# Editing a nanobody against a bacterial antibiotic biosynthesis monooxygenase

Target, a bacterial antibiotic biosynthesis monooxygenase: MILEVAHIKTHAERESEFEEAMRQAAPILMASAGYIGHDIHRCVENPSQYILFVRWQTLEDHMQGFRGSSAFTQWRAILNPHFAEPPQVLHYNQTHAFGQKA

Starting nanobody: QVQLQESGGGLVQPGGSLRLSCAASGFIGKPAASGWFRQAPGKEREFVAASIWIGGKTNYADSVKGRFTISTDNAKNTVYLQMNSLNSGDTAVYYCAADSGWGGNYNVEEDYDYWGQGTQVTVSS

The site combined a helical region of the target, bearing Met63, Arg67, Trp75 and Arg76, with a loop and strand running from Phe83 to His91. The nanobody met it mostly through CDR3, the third of its binding loops, with help from CDR1 and CDR2. Residues are numbered sequentially along each chain, not by an antibody scheme.

All structures and binding outcomes here were predicted by computer, not measured. Each trial edited the reference, meaning the best design so far, and only edits that improved on it were carried forward.

## 1. I54R and Y114I

With I54R in CDR2 and Y114I in CDR3, the nanobody was predicted to bind worse than the starting design. Its Ile54 had rested against the target's Leu59 and Met63, and its Tyr114 against Pro86. The edited nanobody could not be placed reliably, so its contacts are unknown. A charge beside a hydrophobic patch and the loss of a ring against proline are both plausible costs.

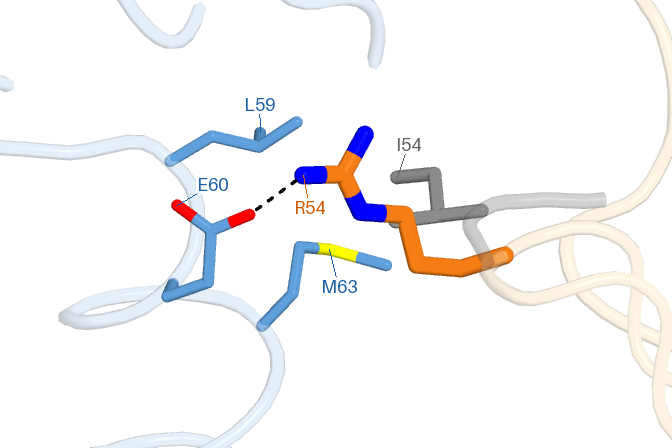
I54R beside target Leu59, Glu60 and Met63, with the old side chain in gray, the new one in orange and target residues in blue. Dashes in these pictures mark polar contacts in a single prediction; the description keeps to bonds found in a majority of the models.

## 2. I28L

The CDR1 edit I28L gave a design predicted to bind better, which became the reference. Like isoleucine, Leu28 lay against target His7 and Gln88 and made a backbone hydrogen bond to Gln88, although the contact with Leu90 dropped out. Leucine branches farther from the backbone and may have fitted more easily, but the contacts do not explain the gain.

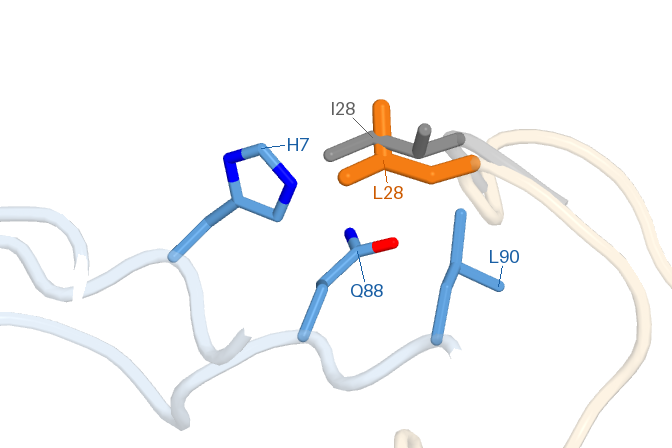
I28L with target His7, Gln88 and Leu90.

## 3. L28H and A32M

Combining L28H and A32M in CDR1 made predicted binding worse. In the reference, Leu28 met target His7 and Gln88, while Ala32 only grazed Met63 and Arg67. No dependable model of the new complex emerged. Histidine may have been too polar, or methionine too bulky.

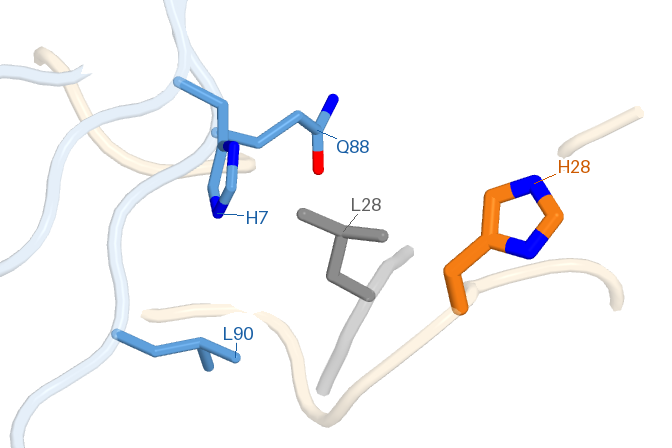
L28H near target His7, Gln88 and Leu90.

## 4. D99E

A design carrying D99E in CDR3 was predicted to bind better, and the edit was kept. Both aspartate and glutamate formed a salt bridge with target Arg67, so the extra methylene may simply have given that pairing a more comfortable geometry. The gain came even though the nanobody's Ile54 lost its contacts with target Leu59 and Met63.

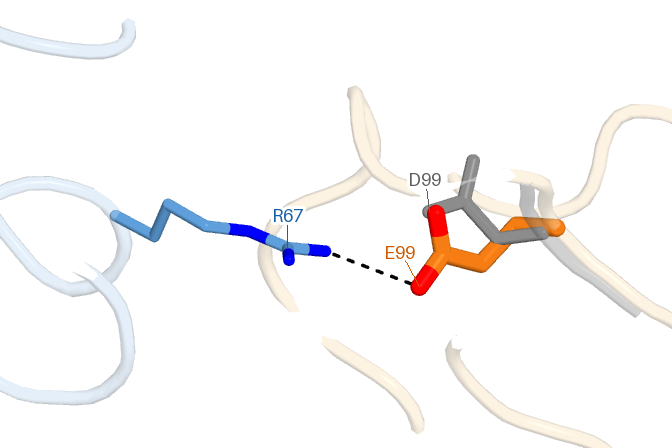
D99E opposite target Arg67.

## 5. S100W

After S100W in CDR3, predicted binding was far worse. Ser100 had hydrogen-bonded to the backbone of target Pro87, lain against Gln88 and paired backbone to backbone with Val89. The variant's position on the target was uncertain, but such a close approach to a strand probably left little room for an indole ring.

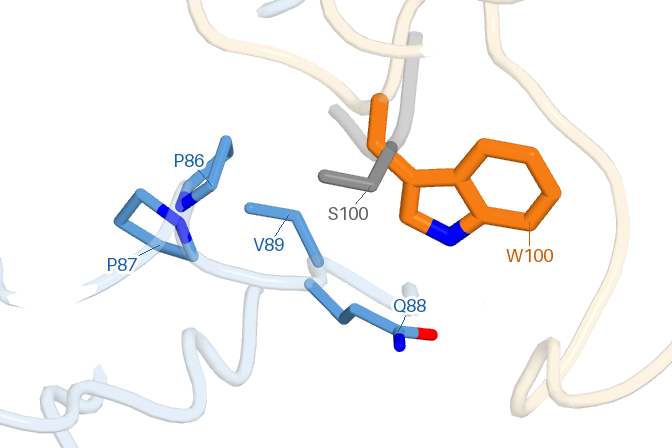
S100W alongside target Pro86, Pro87, Gln88 and Val89.

## 6. G101R and G104W

The CDR3 edits G101R and G104W produced a nanobody predicted to bind far worse. Gly101 had made a backbone hydrogen bond to target Arg67, and Gly104 had brushed Arg67, Phe72 and Arg76. Without a trustworthy new structure, the cause remains open. Crowding, lost glycine flexibility or a positive charge near the target's arginines could each have contributed.

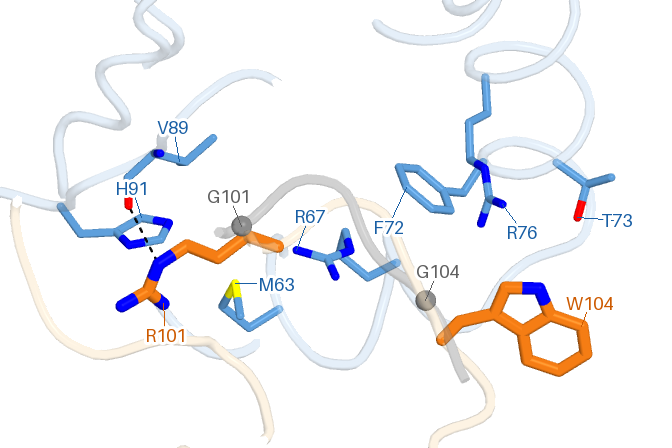
G101R and G104W amid target residues including Arg67, Phe72, Arg76 and Val89.

## 7. K57S and D111Y

Pairing K57S in CDR2 with D111Y in CDR3 left the design predicted to bind far worse. Position 57 had no consistent contact with the target before or after. Asp111, however, had formed a salt bridge with target Arg76, which Tyr111 hardly reached. Losing that charge pair is the likelier cause, though the edits were not separated. Nanobody Ile54 regained target Leu59 and Met63 without rescuing the design.

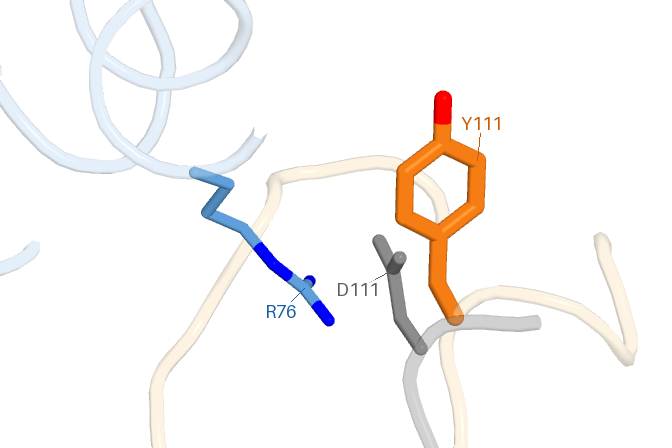
D111Y next to target Arg76.

## 8. D111E and D113P

With D111E and D113P in CDR3, the nanobody was predicted to bind better, so both edits entered the reference. Glu111 preserved the salt bridge to target Arg76, and Pro113 sat against Pro86 as aspartate had. Nanobody Trp102 also gained a backbone hydrogen bond to Arg76. A longer acid or a loop stiffened by proline may have helped seat CDR3.

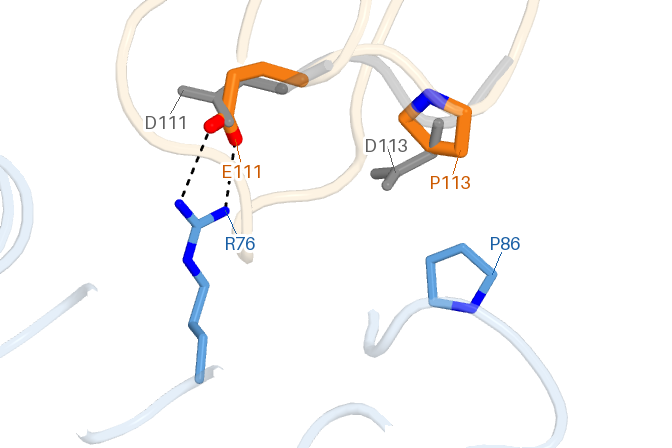
D111E and D113P with target Arg76 and Pro86.

## 9. L28I and G103D

Predicted binding became far worse with L28I in CDR1 and G103D in CDR3. Ile28 kept target His7 and Gln88 but lost Leu90, which Leu28 had by then picked up. Asp103 retained the backbone hydrogen bond to target Arg67 and added a salt bridge to Arg76, while nanobody Trp102 lost its backbone bond to that same arginine. Undoing an earlier gain and disturbing the loop may both have mattered. An added salt bridge was no guarantee of improvement.

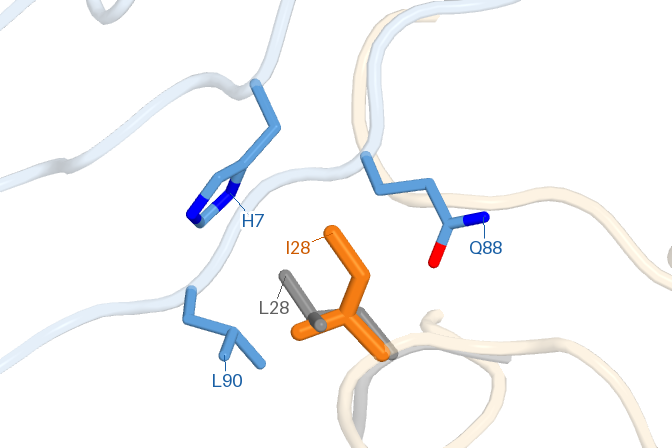
L28I beside target His7, Gln88 and Leu90.

## 10. F27Y and G101F

The variant with F27Y in CDR1 and G101F in CDR3 was predicted to bind far worse. Either ring at position 27 merely skimmed target Gln88. Gly101 made only light contact in this reference, whereas Phe101 pressed against target Arg67, Phe72, Pro87 and Val89.

Elsewhere, nanobody Ile54 gained target Met63 and Gln64, but Leu28 lost Leu90, and Ser100 lost both its hydrogen bond to Pro87 and its contact with Gln88. This suggests that bulk at 101 shifted the nanobody at the expense of its fit along the strand.

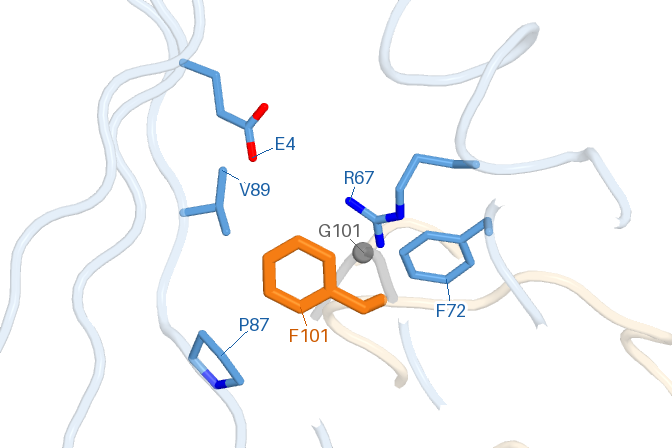
G101F, with the old binder laid onto the new pose, near target Arg67, Phe72, Pro87 and Val89.

## 11. I52P and Y106W

Given I52P in CDR2 and Y106W in CDR3, the nanobody was predicted to bind about as well as before, and the reference stood. Pro52 gave up isoleucine's faint contact with target Met63. Trp106 leaned on Met63, replacing tyrosine's hydrogen bond to Arg67. The new hydrophobic contact may have offset the losses.

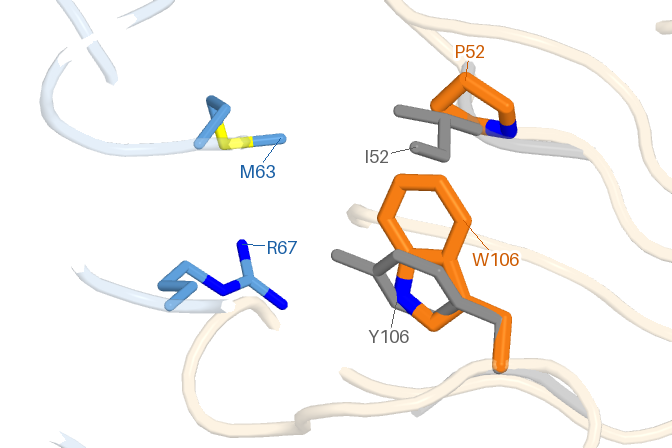
Y106W and I52P with target Met63 and Arg67.

## 12. W102Y

W102Y in CDR3 led to worse predicted binding. Trp102 had nestled among target Trp75, Arg76, Leu79, Phe83 and Pro87, with a hydrogen bond to Asn80. Tyrosine kept most of this, adding contact with Phe72 and a hydrogen bond to Trp75, but it lost Leu79 and the backbone bond to Arg76. Nanobody Leu28 also parted from target Leu90. The larger indole probably filled this mostly hydrophobic pocket more completely.

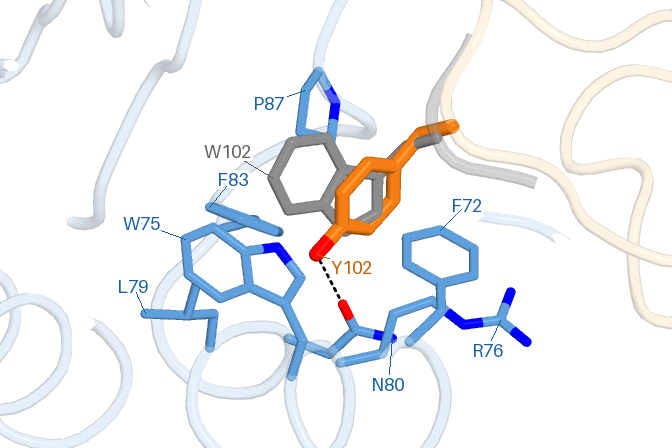
W102Y among target Phe72, Trp75, Arg76, Leu79, Asn80, Phe83 and Pro87.

## 13. S100R

The CDR3 edit S100R yielded a design predicted to bind far worse. Arg100 maintained the contact with target Gln88 and the backbone pairing with Val89, but not the hydrogen bond to Pro87. New contacts from nanobody Ile54 to Met63 and from Trp102 to Val89 did not compensate. Together with S100W, this suggests a preference for a small side chain able to bond to the nearby backbone.

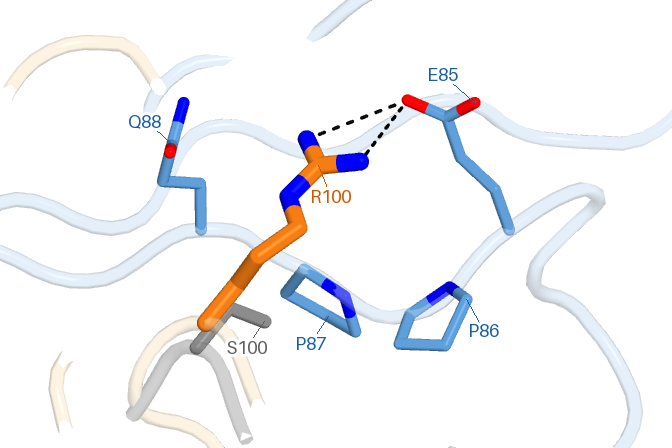
S100R alongside target Glu85, Pro86, Pro87 and Gln88.

## 14. K30F and G104Q

Carrying K30F in CDR1 and G104Q in CDR3, the nanobody was predicted to bind better and became the reference. Neither residue at position 30 engaged the target consistently. Where Gly104 had only grazed the surface, Gln104 hydrogen-bonded to the backbones of target Arg67 and Ser69, bonded to Thr73 and Arg76, and lay against Phe72. Nanobody Trp102 also regained target Val89.

Glutamine's flexible amide can both donate and accept hydrogen bonds, which suits such a polar patch. It is the likelier source of the gain, although G104Q was never tested alone.

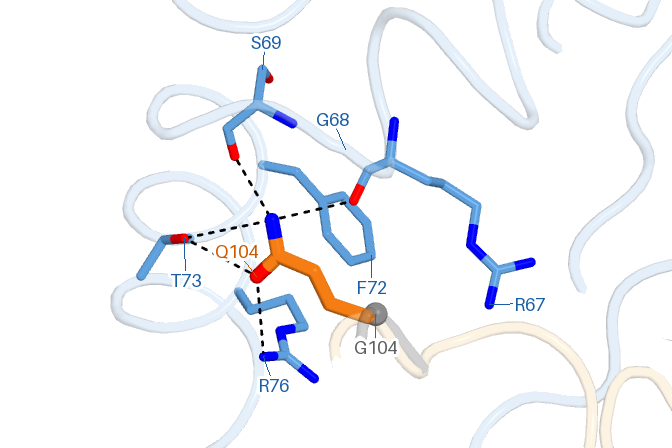
G104Q with target Arg67, Gly68, Ser69, Phe72, Thr73 and Arg76.

## 15. E111D

E111D in CDR3 left predicted binding essentially unchanged, so Glu111 stayed. Either acid formed the salt bridge with target Arg76, implying that charge mattered more than length here. This hints that D113P contributed to the gain in trial 8, though the surrounding sequence had since changed.

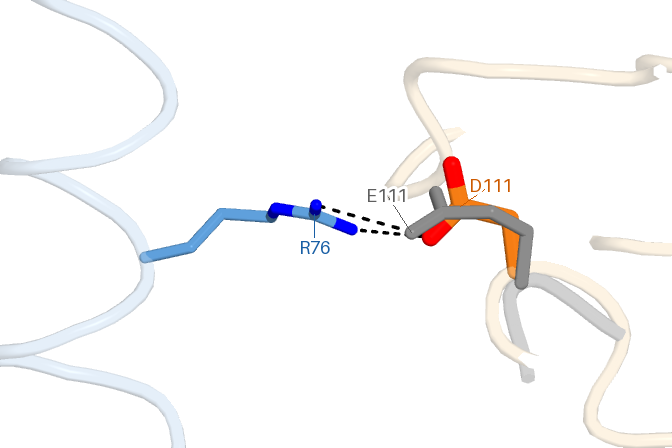
E111D opposite target Arg76.

## 16. G29R

With G29R in CDR1, the design was predicted to bind far worse. Glycine and arginine alike made only marginal contact with target Leu90, while nanobody Trp102 lost target Leu79. These changes hardly explain so large a drop. The loop may have needed a backbone shape that glycine adopts easily.

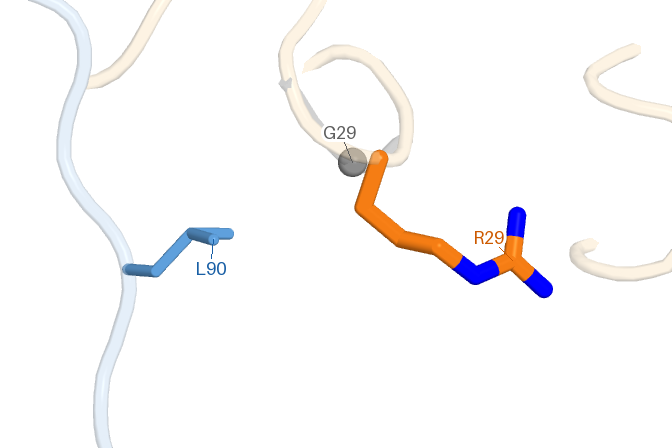
G29R near target Leu90.

## The final design and what the target favors

The best design was the reference from trial 14, carrying I28L, K30F, D99E, G104Q, D111E and D113P. It was predicted to bind far better than the starting nanobody, with a confidently modelled interface.

Final nanobody: QVQLQESGGGLVQPGGSLRLSCAASGFLGFPAASGWFRQAPGKEREFVAASIWIGGKTNYADSVKGRFTISTDNAKNTVYLQMNSLNSGDTAVYYCAAESGWGQNYNVEEEYPYWGQGTQVTVSS

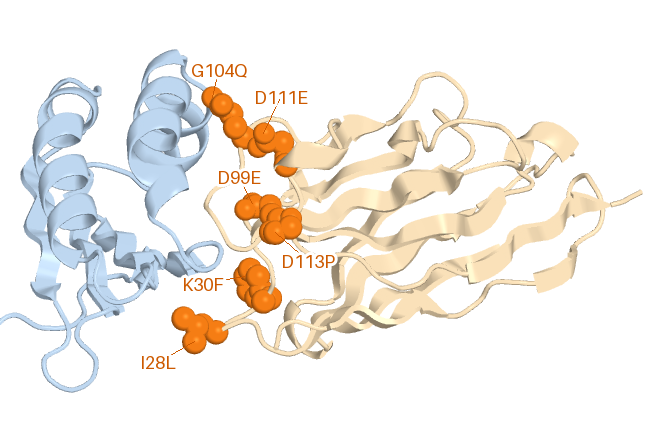
The whole final complex, with the target in pale blue, the nanobody in pale orange and side chains that differ from the start as orange spheres.

The predictions favor a binder whose CDR3 carries the interface. Tryptophan at 102 fills the hydrophobic pocket, and serine at 100 fits against the target backbone from Pro87 to Val89. Acids answer the target's arginines, with glutamate preferred at 99 for Arg67 and either acid serving at 111 for Arg76. In CDR1, leucine is favored at 28. Glutamine at 104 and proline at 113 also appear useful, though each arrived with another edit.

The predictions argue against bulky residues at binder position 100, a smaller ring at 102 and arginine at 29. Paired edits suggest, less firmly, keeping the glycines at 101 and 103 and the negative charge at 111. Above all, the models favor adding contacts where they leave the existing CDR3 hydrogen bonds and packing intact.